Fitting a nanobody to an acidic face of a deaminase

The site on 2-iminobutanoate/2-iminopropanoate deaminase posed a problem of mixed chemistry. Its helices and a neighbouring loop displayed carboxylates among alanines, a valine and a phenylalanine. A binder had to cover the nonpolar surface while leaving the acids either water or polar partners.

The target sequence was: MTTPPTTKTPLRTDGAPAPAHTFHQGVRKGPFVQVSGQGPQDPATGEYLFPGDVAAQTTRTLENVKAIVEASGATFDDVVMLRVYLTKREDFPVMNEAYGAFVAANSPSGVLPSRTTVFVGLPREEMLVEIDAFAVAD

The starting nanobody (VHH) was: EVQLVESGGGLVQAGGSLRLSCVASGITDGIIYMAWYRQPPGNERDWVATIVGEYTKYADSVKGRFTVSRDNAKNTLYLQMNSLEPEDTATYYCWDIKRRIWGQGTLVTVSS

The two are predicted to dock like this:
Amino acid sequence: MTTPPTTKTPLRTDGAPAPAHTFHQGVRKGPFVQVSGQGPQDPATGEYLFPGDVAAQTTRTLENVKAIVEASGATFDDVVMLRVYLTKREDFPVMNEAYGAFVAANSPSGVLPSRTTVFVGLPREEMLVEIDAFAVAD
Amino acid sequence: EVQLVESGGGLVQAGGSLRLSCVASGITDGIIYMAWYRQPPGNERDWVATIVGEYTKYADSVKGRFTVSRDNAKNTLYLQMNSLEPEDTATYYCWDIKRRIWGQGTLVTVSS
Repeated sequence: MTTPPTTKTPLRTDGAPAPAHTFHQGVRKGPFVQVSGQGPQDPATGEYLFPGDVAAQTTRTLENVKAIVEASGATFDDVVMLRVYLTKREDFPVMNEAYGAFVAANSPSGVLPSRTTVFVGLPREEMLVEIDAFAVAD
Repeated sequence: EVQLVESGGGLVQAGGSLRLSCVASGITDGIIYMAWYRQPPGNERDWVATIVGEYTKYADSVKGRFTVSRDNAKNTLYLQMNSLEPEDTATYYCWDIKRRIWGQGTLVTVSS
């Protein structure tokens, strides 16, 4: 008896911003879901929102990640890893509070994702934060 | 229904001070994640200050002059504005980050 092959499937939802032509919003292969790095963009217009306001940017960014996870058929509670990219060290405490509130509200199992936080340059001057995600679901 | 109502705006001379209030109604779990924005005449809304939990952040243009604070017992957000400049003239809005609700706005005019 053989297990069927797993197809690599692009993820697409109008609940998150349209991707650039060089990548998908995310990709699913079998139980594995990878969400491309998201920023604080409006899903409908693509406009970058909340200049200066890292708490609002964090919340908007995580909402975009959640929408893509859900488009895969998984839930946010299936997320095992979030990678947070910040442009300013001073933003860490405010980002962390907004992040914590979101993750707690969206992890009904009570088991939170693992996390890495790093400080980097980002492709848009107005971006204070970018977040990608890895989820595992059946 | 949740509503945010700003007050405390008015006309003030440059160098003066004002304290804005934002009262939240219809809330039972507090106003923990809040921000102030402002919209200068003929311009887009600009971020002013954020308070999340015990942490605060300010726009560079207001650092050292403005202070955001919160009284959760009264469901009230405050913005203390000192050393006001004509460039601070705007309609000021409070923003509930978690609930995504704007207030109605209060006008601040700083004369030179």

All structures and effects described here came from comparing computed interfaces, and none was measured. Residues are numbered sequentially along each chain, without an antibody scheme.

Initially, the binder's framework held the target loop: Tyr37 and Thr50 hydrogen-bonded to target Asp53, and Trp47 lay against target Gly52 and Asp53. Binder Tyr33, Val52 and Tyr55 gathered around target Glu97 on a helix, while CDR3 reached target Phe50, Ala55 and Glu63. Each mutant was made from, and compared with, the best design so far, called the parent sequence.

With G53K, in CDR2, the modelled interface deteriorated sharply. Binder Gly53 had only grazed target Glu97, and the mutant could not be placed reliably on the target. A lysine near a glutamate looked chemically reasonable, and the contacts did not explain the result.

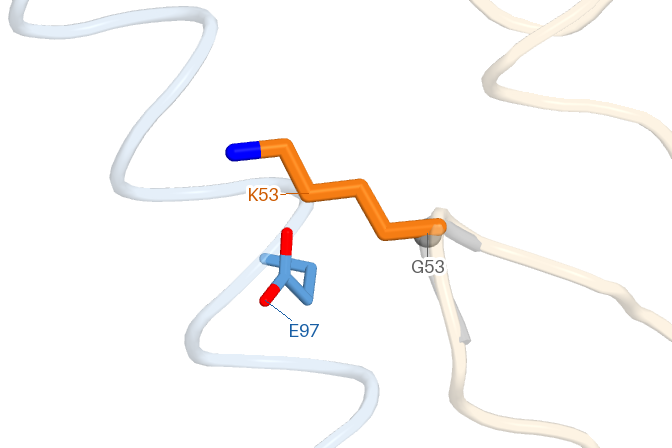
G53K is overlaid on the parent pose near target Glu97, with the old residue gray, the new side chain orange and target residues blue. The close-ups each come from a single predicted structure, whose polar contacts are dashed; the discussion ignores those that don't recur across predictions.

The pair Y33E and I97L was predicted to be very harmful. Binder Tyr33, in CDR1, had rested on target Glu97 and Ala101, and Ile97, in CDR3, on target Ala55. No dependable pose remained. Bringing an acid up to target Glu97 may have caused repulsion, although the leucine could also have contributed.

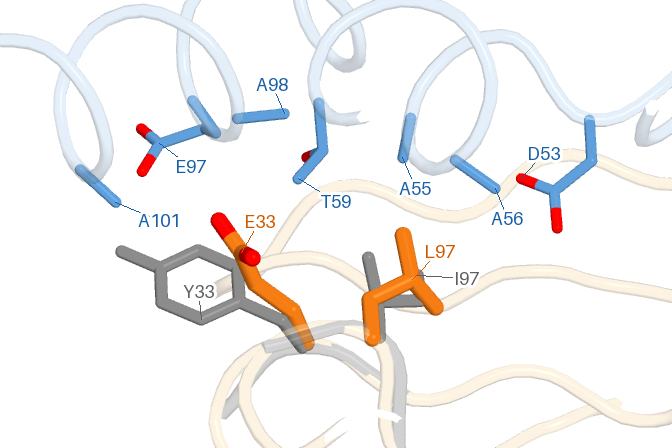
Y33E and I97L are overlaid on the parent pose near target Ala55, Glu97 and Ala101.

A mutant carrying Y33R and Y55M underperformed badly in silico, with no trustworthy pose. It lacked both rings that had flanked target Glu97, including that of Tyr55 in CDR2, which also covered target Pro93. A complementary charge apparently could not make up for these flat surfaces.

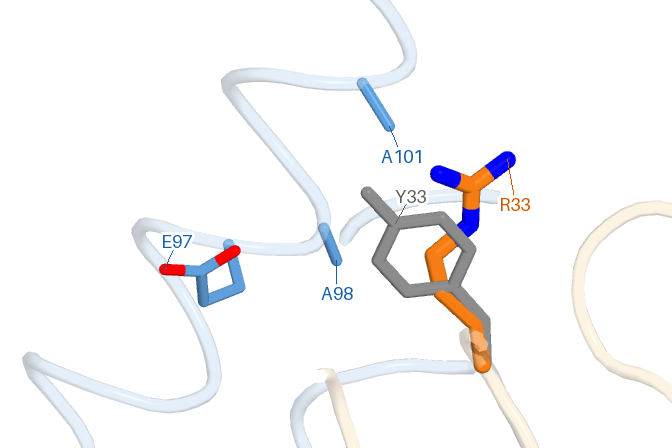
Y33R is superimposed on the parent pose beside target Glu97, Ala98 and Ala101.

With Y33F and R100N, the modelled interface improved greatly, and this mutant became the parent sequence. Phe33 kept the contacts with target Glu97 and Ala101 and added Ala98, suggesting that a ring without a hydroxyl suited the alanine patch. In CDR3, Asn100 made no lasting contact, giving up a salt bridge to target Glu63 but also removing a positive charge near target Arg60. Elsewhere, binder Lys57 moved its packing from target Asp91 to Val94, and binder Trp95 reached target Ala56. Neither replacement could be credited alone.

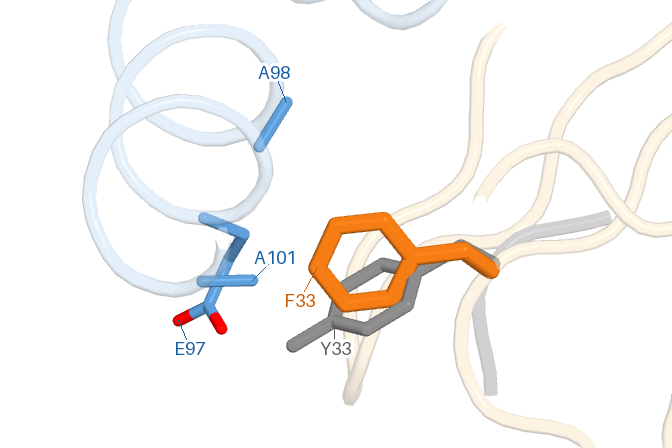
Y33F is shown with target Glu97, Ala98 and Ala101.

Together, T50R and Y55F were predicted to be strongly harmful, and the binding geometry became uncertain. Binder Thr50 had hydrogen-bonded to target Asp53, and arginine may have been too long for that space. The loss of the Tyr55 hydroxyl near target Pro93 and Glu97 was another possible cause.

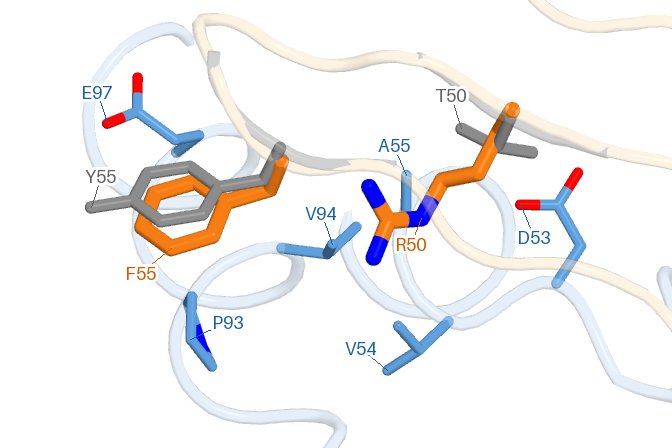
T50R and Y55F are laid over the parent pose near target Asp53, Pro93 and Glu97.

The combination of G53K and K98I outperformed the parent sequence in silico and was carried forward. Binder Lys53 now lay along target Glu97 and formed a salt bridge with it. In CDR3, Ile98 brushed target Thr59, where the lysine had found no stable partner. Since G53K had been damaging in the starting design, its value seemed to depend on the accompanying changes at binder positions 33, 98 or 100.

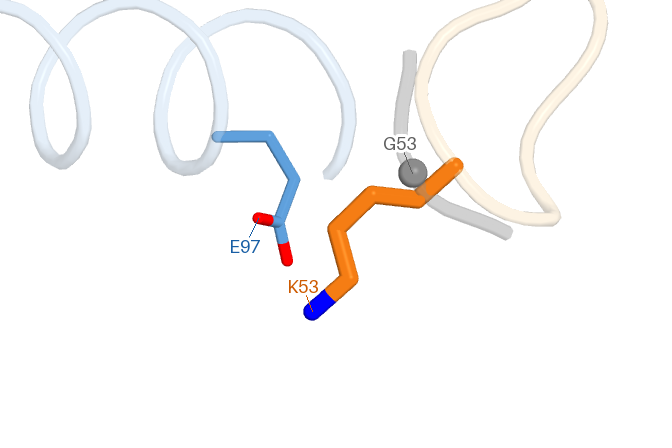
G53K is shown beside target Glu97.

After K53E and Y55W, the modelled interface deteriorated severely and no reliable pose emerged. The charge reversal exchanged the salt bridge to target Glu97 for likely repulsion, while tryptophan may have been too bulky where Tyr55 had fitted against target Pro93, Val94 and Glu97.

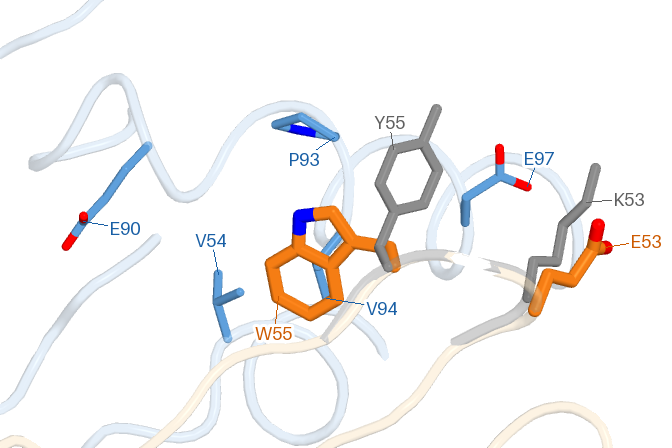
K53E and Y55W are overlaid on the parent pose near target Pro93, Val94 and Glu97.

The single CDR2 replacement V52A was predicted to be very harmful. Valine had touched target Val94 and Glu97, whereas alanine reached only the latter. Binder Lys53 lost its salt bridge, and binder Ile97 lost contact with target Ala55. Backbone hydrogen bonds formed from binder Lys53 and Glu54 to target Glu97, but the two glutamates now lay close together. The valine's methyl groups probably both covered the helix and positioned the loop.

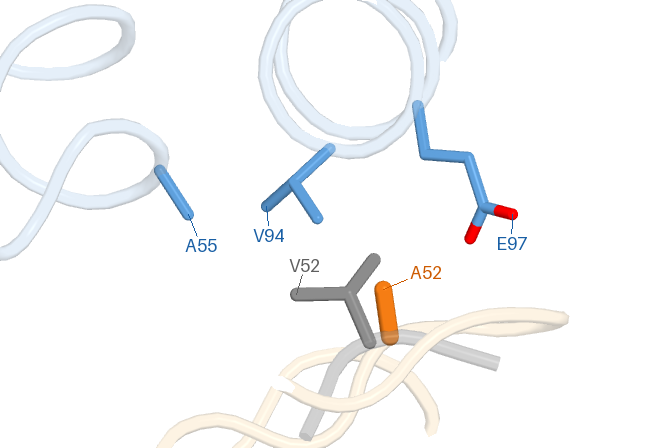
V52A is shown with target Ala55, Val94 and Glu97.

On its own, F33E greatly underperformed in silico. The glutamate hydrogen-bonded to target Thr59 and still touched Ala98, but the ring's packing against target Glu97 and Ala101 disappeared, and binder Val52 lost target Val94. The new bond presumably could not repay the cost of putting a charge on a largely nonpolar patch beside an acid.

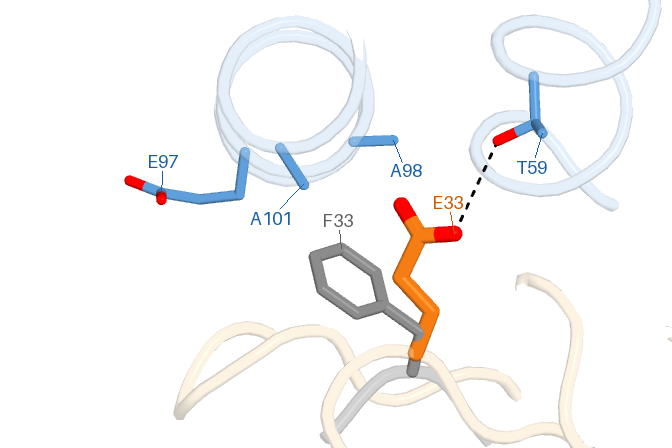
F33E is shown among target Thr59, Glu97, Ala98 and Ala101.

With T50N and Y55I, the modelled interface deteriorated greatly, leaving no credible placement. Asparagine may have lacked the geometry for threonine's bond to target Asp53, and branched isoleucine may have fitted poorly where the tyrosine ring had met the helix.

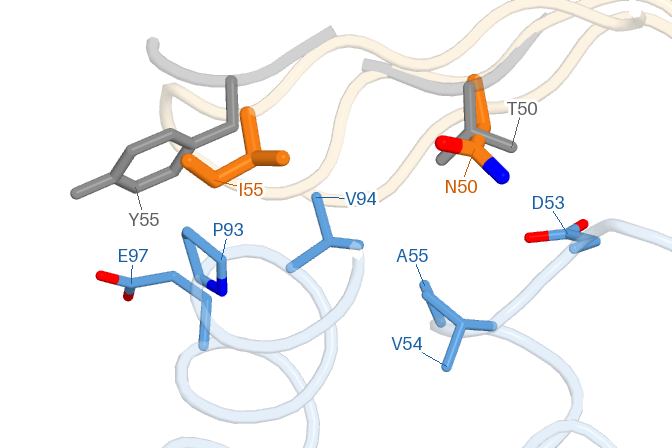
T50N and Y55I are superimposed on the parent pose near target Asp53, Pro93, Val94 and Glu97.

The mutant with F33H and K53G underperformed in silico, though less drastically. His33 touched target Glu97 but neither Ala98 nor Ala101, and glycine could form no salt bridge. Binder Ile98 gained target Ala101, but binder Lys57 left target Val94 and binder Ile97 left target Ala55 and Ala56. Reduced nonpolar packing and the missing charge pair were both plausible causes.

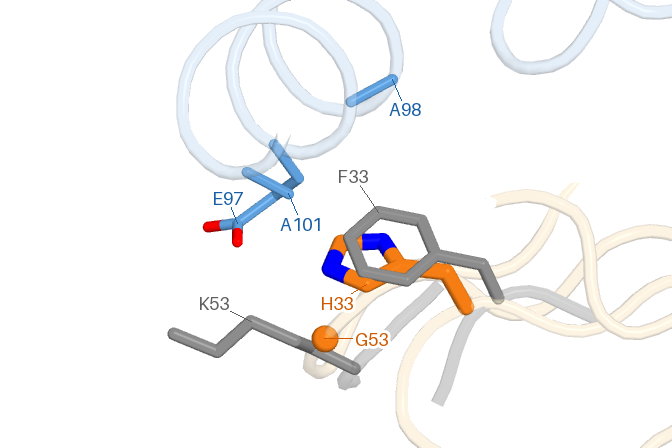
F33H and K53G are shown with target Glu97, Ala98 and Ala101.

Combining F33Y with I98L was predicted to be highly harmful, and the complex could not be modelled with confidence. The hydroxyl returned to the ring that had covered target Ala98 and Ala101, and the side chain near target Thr59 changed its branching. As in the first mutant, binder Tyr33 accompanied Lys53, hinting that the two were incompatible, though the leucine's effect was not isolated.

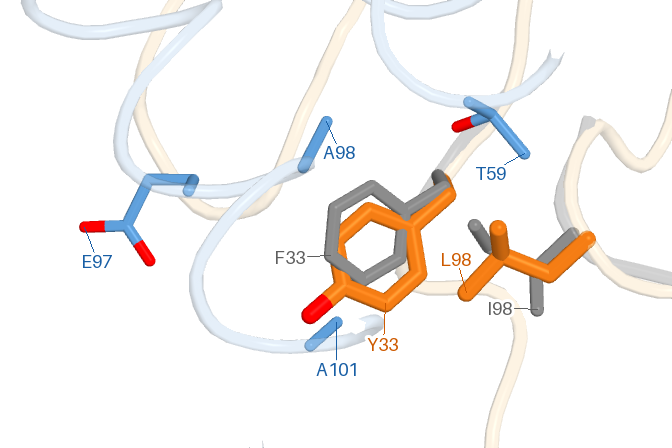
F33Y and I98L are laid over the parent pose near target Thr59, Ala98 and Ala101.

The double replacement T50V and Y55V underperformed by a wide margin in silico and gave no dependable pose. Valine resembles threonine in shape but could not hydrogen-bond to target Asp53, and at binder position 55 it offered the helix much less surface than tyrosine. Either loss might have sufficed.

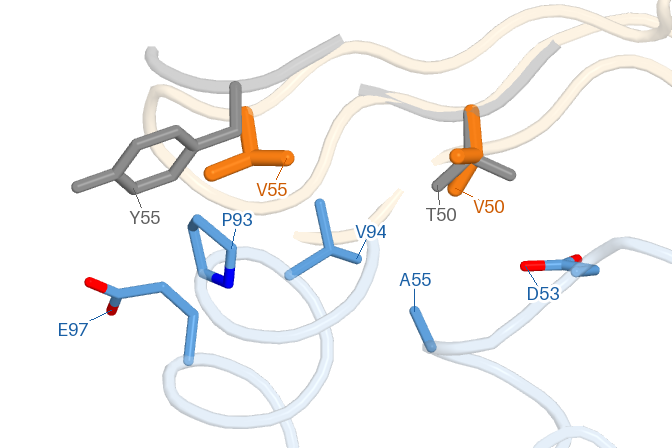
T50V and Y55V are overlaid on the parent pose near target Asp53, Pro93 and Val94.

With K53L and I98H, the modelled interface deteriorated steeply and the binder's placement became doubtful. Leucine could not pair with the charge of target Glu97, and histidine put a polar ring where isoleucine had skimmed target Thr59.

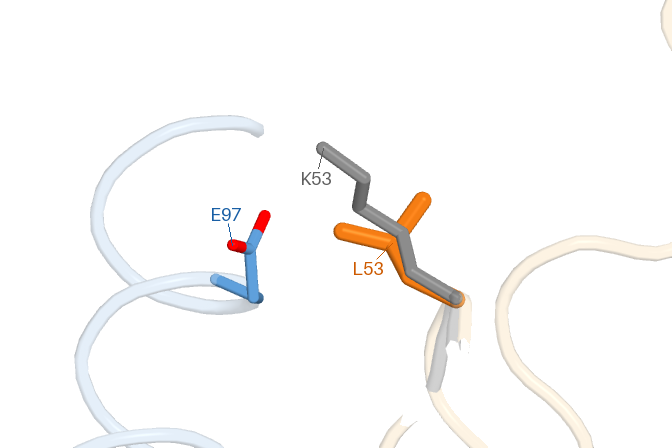
K53L is superimposed on the parent pose beside target Glu97.

In CDR3, W95F was predicted to be helpful, and it entered the parent sequence. Tryptophan had contacted target Phe50 and Ala56, while phenylalanine kept only Phe50. Binder Glu44 also no longer lay close to target Glu47. Relief of that repulsion, or an easier fit for the smaller ring, may have outweighed the lost contact.

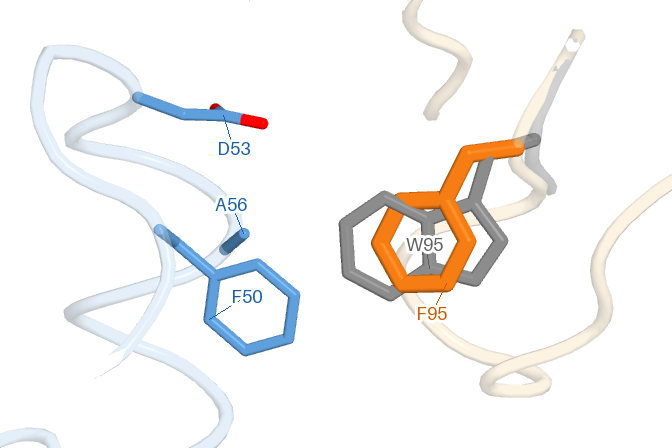
W95F is shown with target Phe50, Asp53 and Ala56.

The pair K57R and I98K was predicted to be harmless but brought no gain, so it was not kept. In CDR2, Arg57 preserved the salt bridge to target Asp91 and the contact with Val94, and added a bridge to Glu90, but it approached the positive target Lys88. Binder Lys98 lost the light contact with target Thr59. These effects may have cancelled.

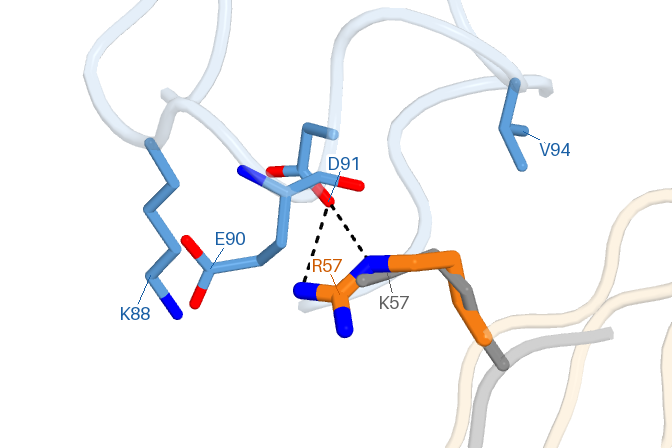
K57R is shown among target Lys88, Glu90, Asp91 and Val94.

With K57S and F95P, the modelled interface improved, and both were retained. Ser57 gave up the bridge to target Asp91 and scarcely reached Val94, while Pro95 lost the contact with target Phe50. The binder shifted, however: Phe33 moved from target Glu97, Ala98 and Ala101 to Ala55 and Ala56, and binder Ile32 took over target Ala101. The local losses did not explain the gain, which perhaps came from this new seating.

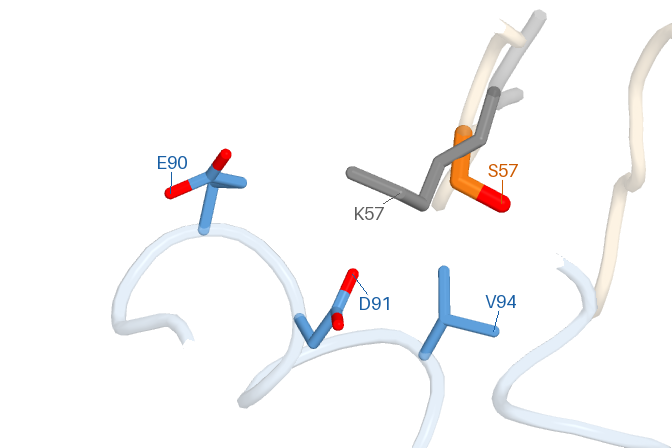
K57S is shown with target Glu90, Asp91 and Val94.

That mutant was the best overall. Carrying Y33F, G53K, K57S, W95P, K98I and R100N, it far outperformed the starting design in silico, with a confidently predicted interface.

Its sequence was: EVQLVESGGGLVQAGGSLRLSCVASGITDGIIFMAWYRQPPGNERDWVATIVKEYTSYADSVKGRFTVSRDNAKNTLYLQMNSLEPEDTATYYCPDIIRNIWGQGTLVTVSS

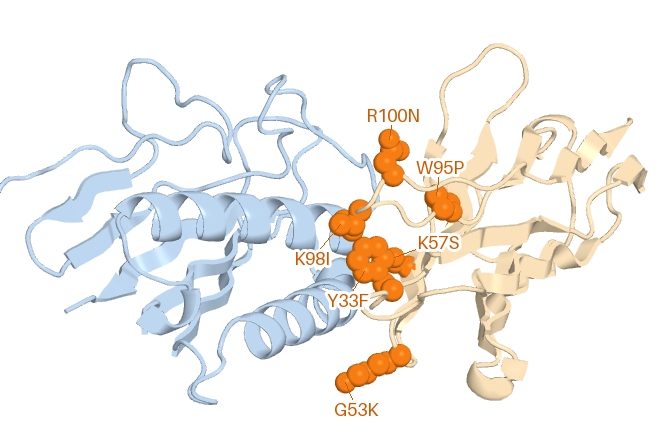
The final complex is shown with the target pale blue, the binder pale orange and the side chains that differ from the start as orange spheres.

For this target, the predictions favored a binder that held target Asp53 through hydrogen bonds from Tyr37 and Thr50, with Trp47 alongside. Around target Glu97, they favored valine at binder position 52, tyrosine at 55 and, in a background containing Phe33, lysine at 53. Nonpolar Ile32, Phe33, Ile97 and Ile98 on the binder covered the target's alanines, Phe50 and Thr59, while salt bridges from binder positions 57 and 100 and a ring at 95 were dispensable. The predictions disfavored shrinking Val52 or placing an acid at 33, and mutants that gave up Lys53 also fared worse. Every mutant that altered Thr50 or Tyr55 fared far worse, although neither position was changed alone.